Q: The target is cell division protein ZapA from Flavobacteriia.

Target sequence: MPKVSLKLEIAGRTYPISVLETEQERVLDASKTLNDAINSLKKQYAVNDLQDLMAMASLQLILKSNQNHQGELNQVERKLESLEKEISNL

Starting nanobody binder: EVQLVESGGGLVQPGRSLTLSCAASGFTFSSYFTGWYRQAPGKQRELVAAILLEFGFYADSVKGRFTISRDNAKNSIYLQMNSLRPEDTALYYCARIDDLAAGKVDVWGQGTQVTVSS

This is the structural model for those sequences.
Amino acid sequence: MPKVSLKLEIAGRTYPISVLETEQERVLDASKTLNDAINSLKKQYAVNDLQDLMAMASLQLILKSNQNHQGELNQVERKLESLEKEISNL
Amino acid sequence: EVQLVESGGGLVQPGRSLTLSCAASGFTFSSYFTGWYRQAPGKQRELVAAILLEFGFYADSVKGRFTISRDNAKNSIYLQMNSLRPEDTALYYCARIDDLAAGKVDVWGQGTQVTVSS
Repeated sequence: MPKVSLKLEIAGRTYPISVLETEQERVLDASKTLNDAINSLKKQYAVNDLQDLMAMASLQLILKSNQNHQGELNQVERKLESLEKEISNL
Repeated sequence: EVQLVESGGGLVQPGRSLTLSCAASGFTFSSYFTGWYRQAPGKQRELVAAILLEFGFYADSVKGRFTISRDNAKNSIYLQMNSLRPEDTALYYCARIDDLAAGKVDVWGQGTQVTVSS
């Protein structure tokens, strides 16, 4: 499987990595998402400590991911309850 | 109904300490960034401190002087303000933060005034 070498930039530091060619876009997109969050926090809140910025960004991204999974499960549950209600009216 | 109610503001002399409280109803703090913002006259509202779980984060201007904490049993967060300066004078707002990086606050308290003056 072909691999590509990347210089992945996160918070101004460069990480040389090797990834599968088919995963290159996902890895670059992930680093961009993290960098955008870090830069947005820095601009909005006058917080300059990089360790704090990375912790804030990481925690917020994980919280959003967990909320999305729970939201998807709640939607399915609501649809099943609605269908059950329609059937019980037969 | 999600509500945040601040208390503990007042007039204090420079160099003194004050503790703000924020009581939450209609939600628990465990899943949300929550924190304190302040707005001085003629200025934009700015973040002072935010907390998630046990992790507190601070604006550079208050780091080392202010401490954010929470008490899950009382469903409350606190801001301990030490070594107060005249530039800390502002309305202090408790907030539930929907997306910290995007700057989205979805619930504001009414505000409590802190005035630091001799």

All structures and effects on binding here are predicted rather than measured.

What happens with the binder mutations F57M and D99N?

A: F57 in CDR2 rests against target D52, A55, M56 and L59, while D99 in CDR3 meets target Q60 and forms a salt bridge with K64. The variant ranks lower, with no reliable placement on the target. Losing either the ring or the charge could be responsible.

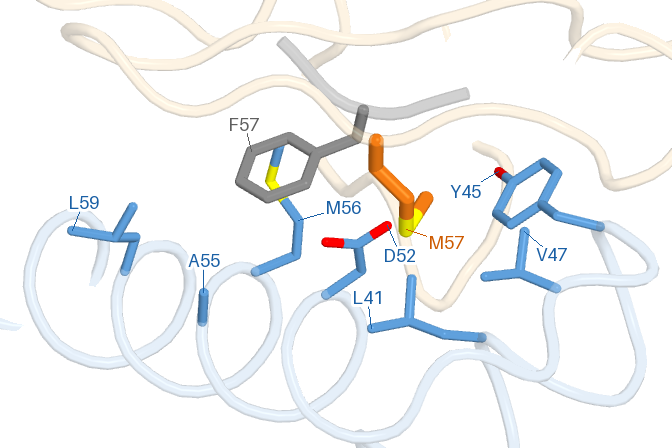
F57M near target D52, A55, M56 and L59, with the old side chain gray, the new one orange and target residues blue. The close-ups each come from a single predicted structure, whose polar contacts are dashed; the description keeps to bonds found in a majority of the models.

Q: What about F57L with A101H?

A: Besides removing that ring, this replaces A101, which touches target A37 and L41 and makes backbone hydrogen bonds to S40 and Q44. Computed binding goes down. The pose is uncertain, and neither mutation can be singled out.

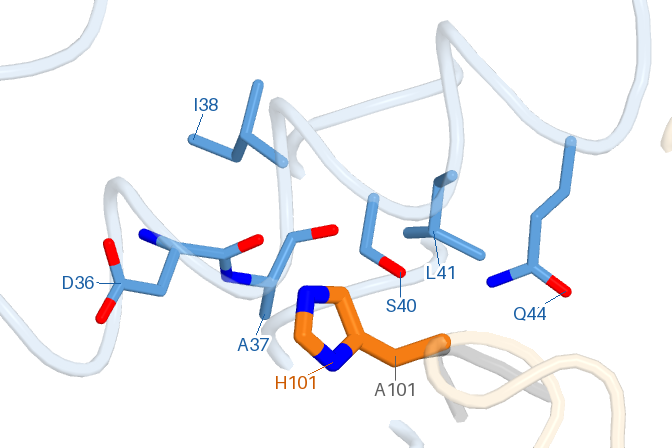
A101H laid onto the earlier pose, near target A37, S40, L41 and Q44.

Q: And L100Q with A101T?

A: Binder L100, next to A101, nestles against target L41, Y45 and M56. The calculation disfavors the pair and gives no dependable pose. Polar glutamine may suit that hydrophobic patch poorly.

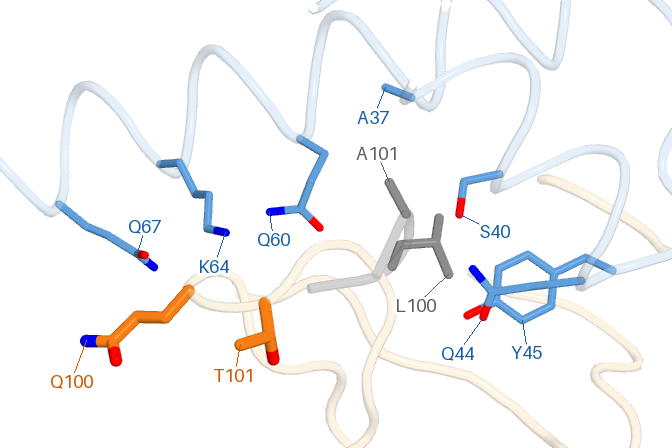
L100Q and A101T laid onto the earlier pose, near target S40, Q44, Y45 and Q60.

Q: How do Y58M and G103L fare?

A: Y58 only grazes target V47, as G103 does target Q44 and Y45. This variant underperforms in silico. Its placement is unresolved, so contacts cannot explain why.

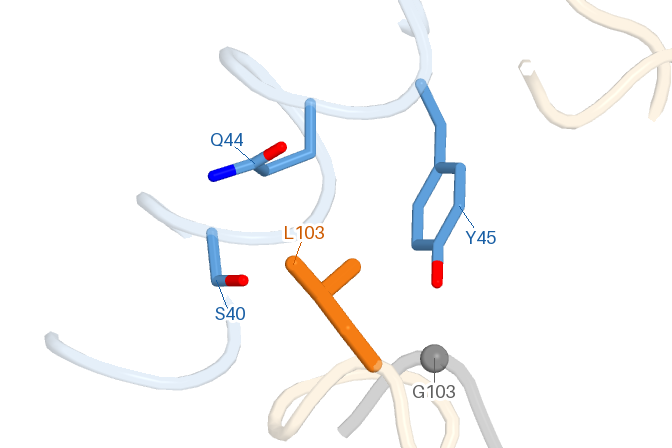
G103L beside target S40, Q44 and Y45.

Q: What do D98T and D99I do?

A: D98 brushes target Q60, and D99 pairs with target K64. The variant is expected to be a weaker binder and has no clear pose. Like asparagine, isoleucine cannot keep the salt bridge, which may contribute.

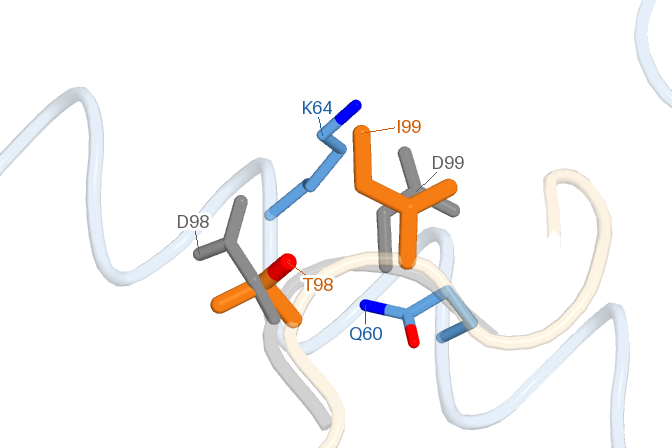
D98T and D99I laid onto the earlier pose, near target Q60 and K64.

Q: What about A101L alone?

A: Alanine offers just a methyl group to target A37 and L41. Computed binding goes up, making this the baseline. Leucine keeps those contacts and also reaches target Q60 and L61, probably filling hydrophobic space that alanine leaves empty.

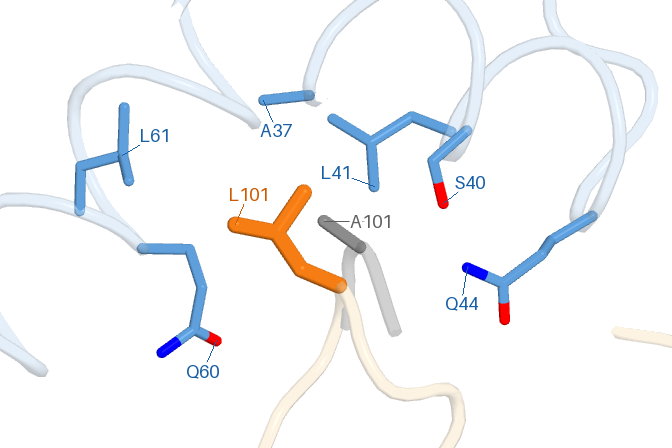
A101L among target A37, L41, Q60 and L61.

Q: And F57Y with L100Y?

A: F57 covers target D52, A55, M56 and L59, and L100 now touches target L41, Y45, M56 and Q60. The variant ranks far lower. Y100 keeps its neighbors and adds a hydrogen bond to the target M56 backbone, but the pose shifts: Y57 moves to target Y45, and binder F33 and L52 lose target L59. The larger, more polar side chains may not fit the earlier arrangement together.

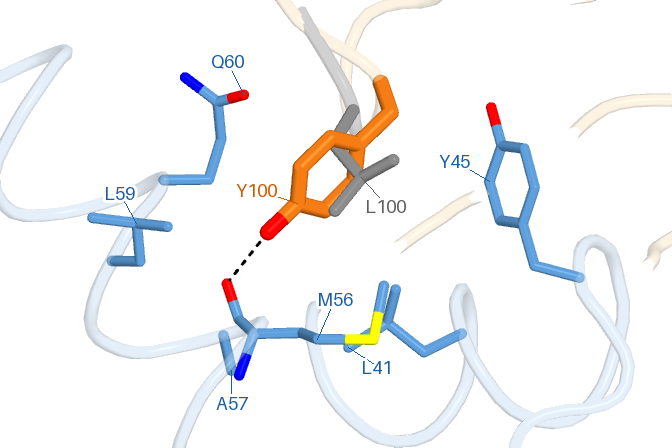
L100Y among target L41, Y45, M56 and Q60.

Q: How does L100M compare?

A: Besides its packing, L100 makes backbone hydrogen bonds to target Y45 and Q60. Computed binding is about unchanged, and leucine stays. Methionine keeps both bonds and still lies against those two residues, though it loses target L41 and M56. A flexible nonpolar chain seems an adequate substitute.

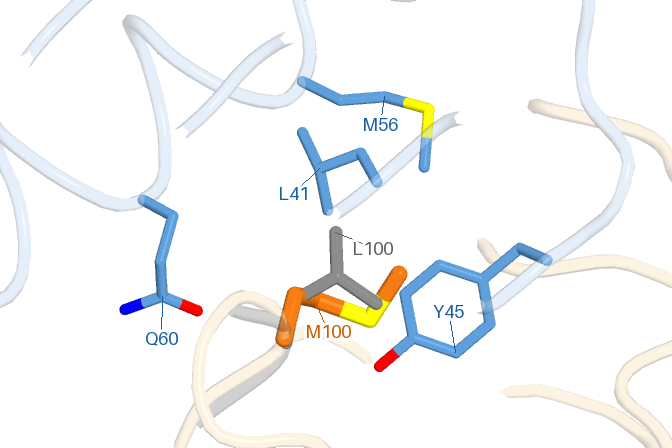
L100M near target L41, Y45, M56 and Q60.

Q: What happens with Y58F and L101R?

A: Y58 skims target V47, while L101 sits among target A37, L41, Q60 and L61. The calculation strongly disfavors this variant and cannot place it reliably. Putting a charge into a largely hydrophobic site is the likelier cause, though it is not isolated.

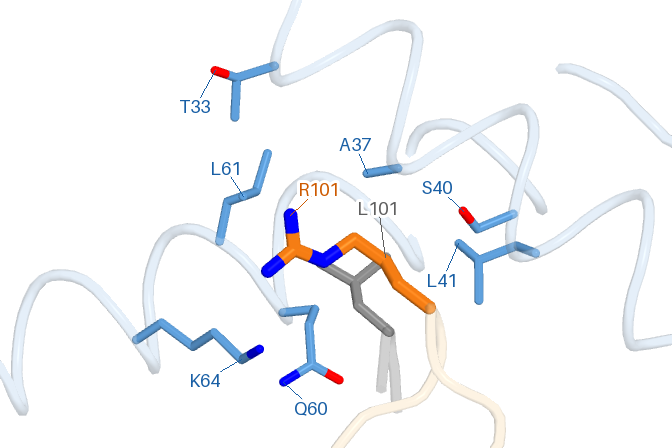
L101R near target A37, L41, Q60 and L61.

Q: And L100Q by itself?

A: This replaces the leucine lying against target L41, Y45, M56 and Q60. Computed binding drops sharply, and no trustworthy pose emerges. Since similarly sized methionine is tolerated, polarity is probably the problem.

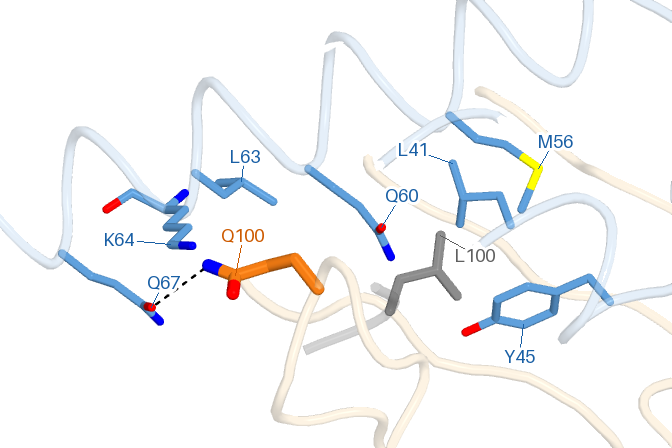
L100Q near target L41, Y45, M56 and Q60.

Q: What about F33V with A59V?

A: F33 in CDR1 contacts target L59, Q60 and L63, and A59 in CDR2 lightly touches target Y45, A46 and V47. The pair outperforms the baseline in silico, and both are carried forward. Neither valine makes much contact, but binder L52 gains target M56 and Q60 while losing L63, and binder L53 gains target L59. The benefit may come from this repacking, despite some contacts lost elsewhere.

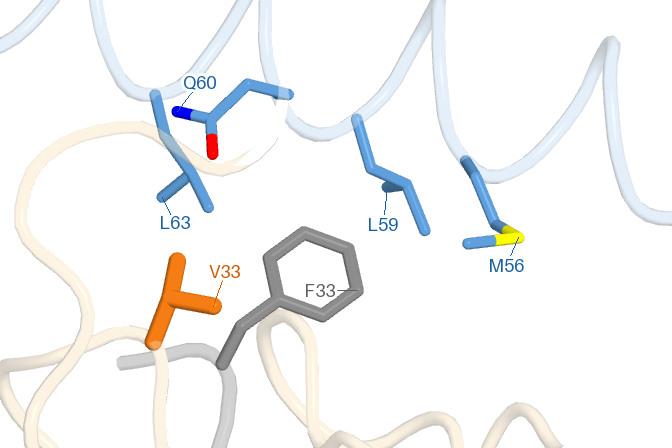
F33V near target M56, L59, Q60 and L63.

Q: How do F57R and L101N fare?

A: F57 lies on the target patch around M56 and L59, and L101 occupies the one around L41 and L61. The variant is expected to be a much weaker binder, with its pose undetermined. Both mutations bring polar groups to largely nonpolar surfaces, so either could be costly.

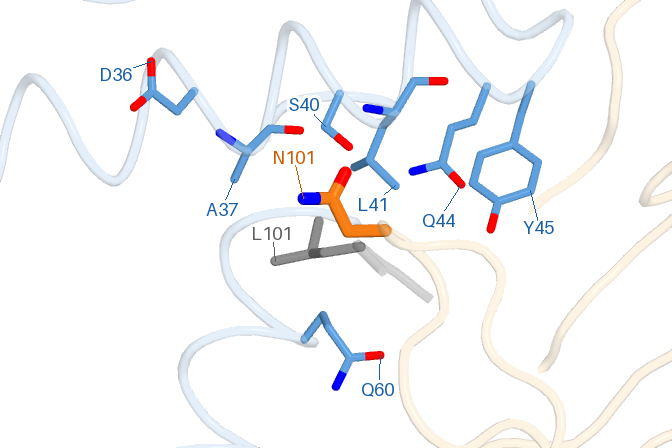
L101N laid onto the earlier pose, near target A37, S40, L41 and Q44.

Q: And L52V with L101I?

A: L52 touches target M56, L59 and Q60, and L101 touches target A37, L41, Q60 and L61. This variant ranks higher and becomes the baseline. V52 retains only target L59, while I101 keeps all of leucine's partners. The branched side chains may fit more snugly, but the contacts do not explain the gain.

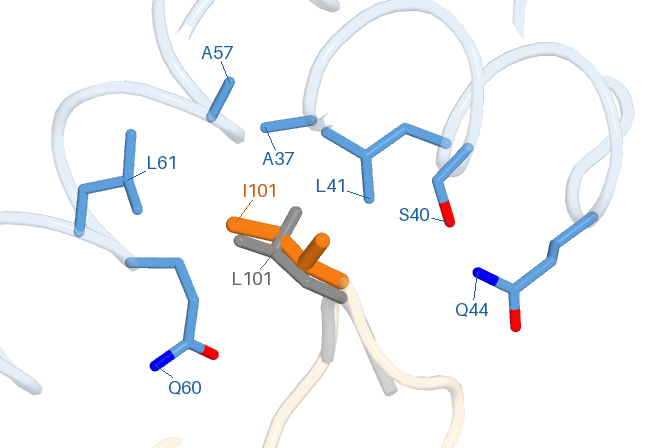
L101I among target A37, L41, Q60 and L61.

Q: What do V59A and G103L do?

A: In this baseline, V59 rests on target A46, and the G103 backbone hydrogen-bonds to target Q44. Computed binding falls steeply. Alanine makes only faint contact, and although L103 presses against target Q44 and Y45, binder positions 101 and 103 both lose their backbone bonds to Q44. The added bulk may displace the loop.

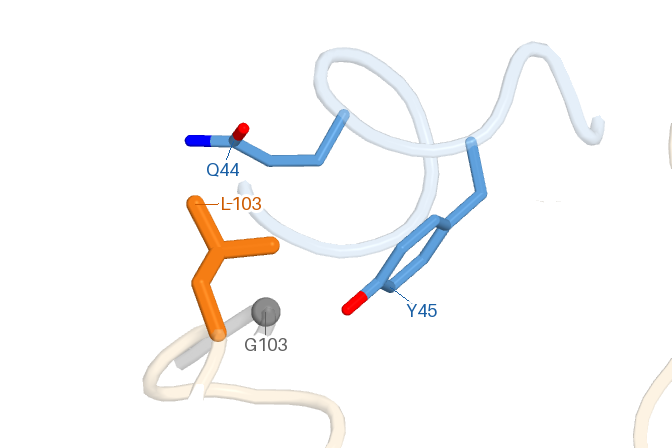
G103L beside target Q44 and Y45.

Q: What about I101V with A102G?

A: I101 spans target A37, L41, Q60 and L61, while A102 just brushes target Q44. The calculation disfavors the pair. V101 no longer reaches target L61, and G102 remains peripheral. Poorer filling of the site or a floppier loop could account for it.

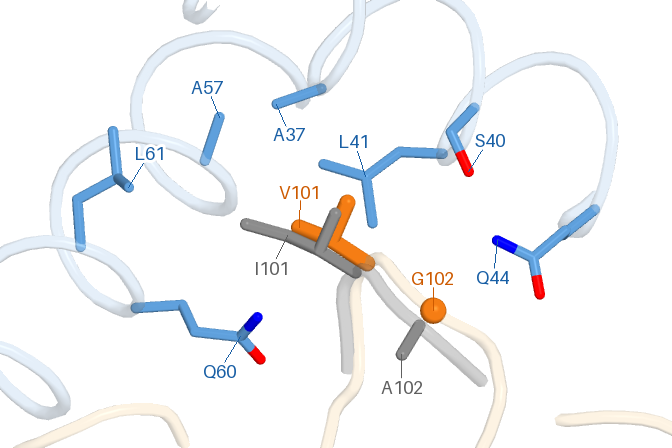
I101V and A102G near target A37, L41, Q44 and L61.

Q: And F57W with Y58W?

A: F57 meets target D52, A55, M56 and L59, whereas Y58 hardly reaches target V47. The variant underperforms badly in silico. W57 loses target A55 and L59, and W58 adds no contact. Tryptophan may be too bulky to sit as phenylalanine does, although the two mutations cannot be separated.

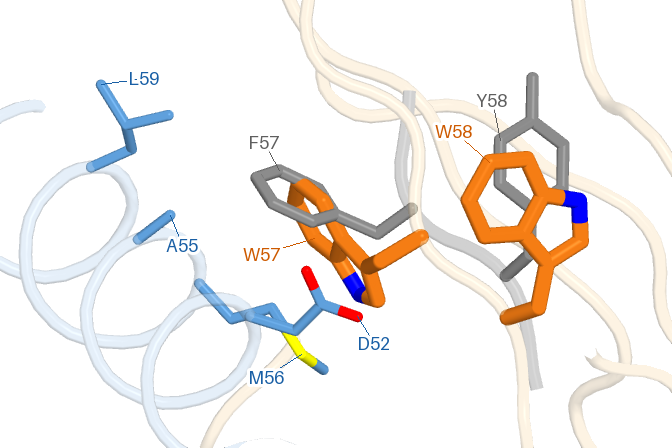
F57W and Y58W with target D52, A55, M56 and L59.

Q: How does V59A do alone?

A: This trims the valine resting on target A46. The variant ranks lower. Alanine only skims the target's Y45 to V47 loop, and binder G103 loses its bond to target Q44, so valine may help seat the binder. The steeper fall when G103L accompanies it suggests that mutation has its own cost.

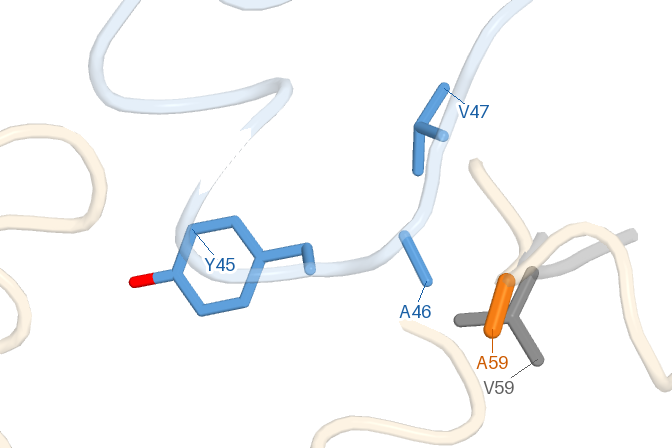
V59A beside target Y45, A46 and V47.

Q: And F55V together with V59A?

A: F55 leans on target L59, and V59 on target A46. Computed binding goes down. V55 still touches target L59, while the A46 packing and binder G103's bond are again lost. V59A could explain the decline by itself.

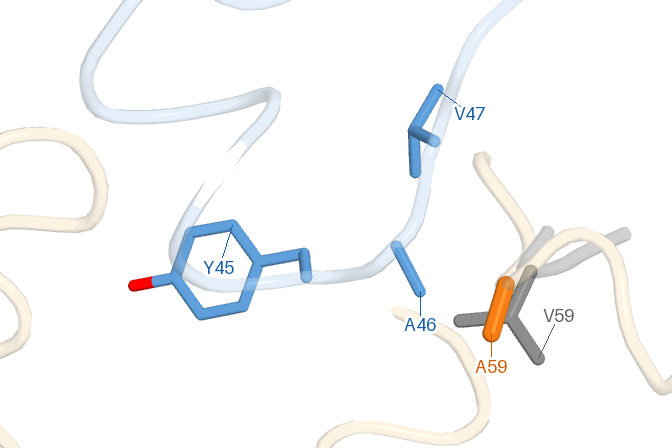
V59A in the paired variant, near target Y45, A46 and V47.

Q: Which design ranks highest overall?

A: The one carrying F33V, L52V, A59V and A101I. It ranks far above the start, and its interface is predicted with moderate confidence.

Its sequence: EVQLVESGGGLVQPGRSLTLSCAASGFTFSSYVTGWYRQAPGKQRELVAAIVLEFGFYVDSVKGRFTISRDNAKNSIYLQMNSLRPEDTALYYCARIDDLIAGKVDVWGQGTQVTVSS

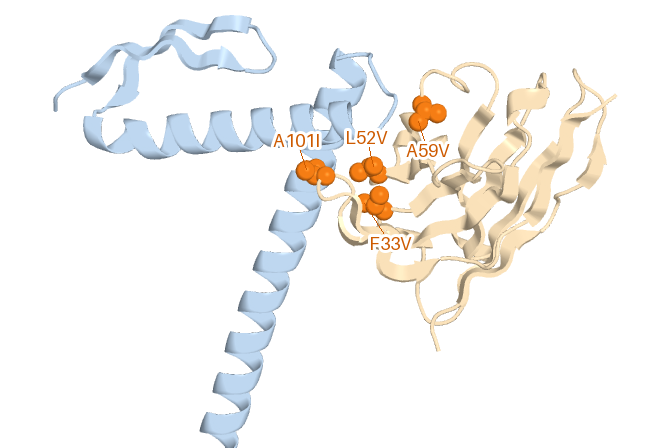
The whole final complex, with the target pale blue, the binder pale orange and side chains that differ from the start as orange spheres.

Q: What does this target want from a binder?

A: The predictions favor nonpolar side chains in CDR3: leucine or methionine at 100 against target Y45 and Q60, and isoleucine or leucine at 101, long enough to reach from target A37 and L41 to L61. Glycine at 103 appears to preserve the backbone bonds to target Q44.

In CDR2, they favor phenylalanine at 57 over target A55, M56 and L59, and valine at 59 against target A46. Valines at binder 33 and 52 are supported only as parts of paired mutations. Polar contacts come from framework residues that no variant changes: D60 hydrogen-bonds to target A46 and N48, and K63 forms salt bridges with target D49 and D52.

The predictions argue against glutamine at binder 100 and alanine at 59 or 101. Less directly, paired mutations warn against polar or charged residues at 101, bulk at 103 and replacing F57.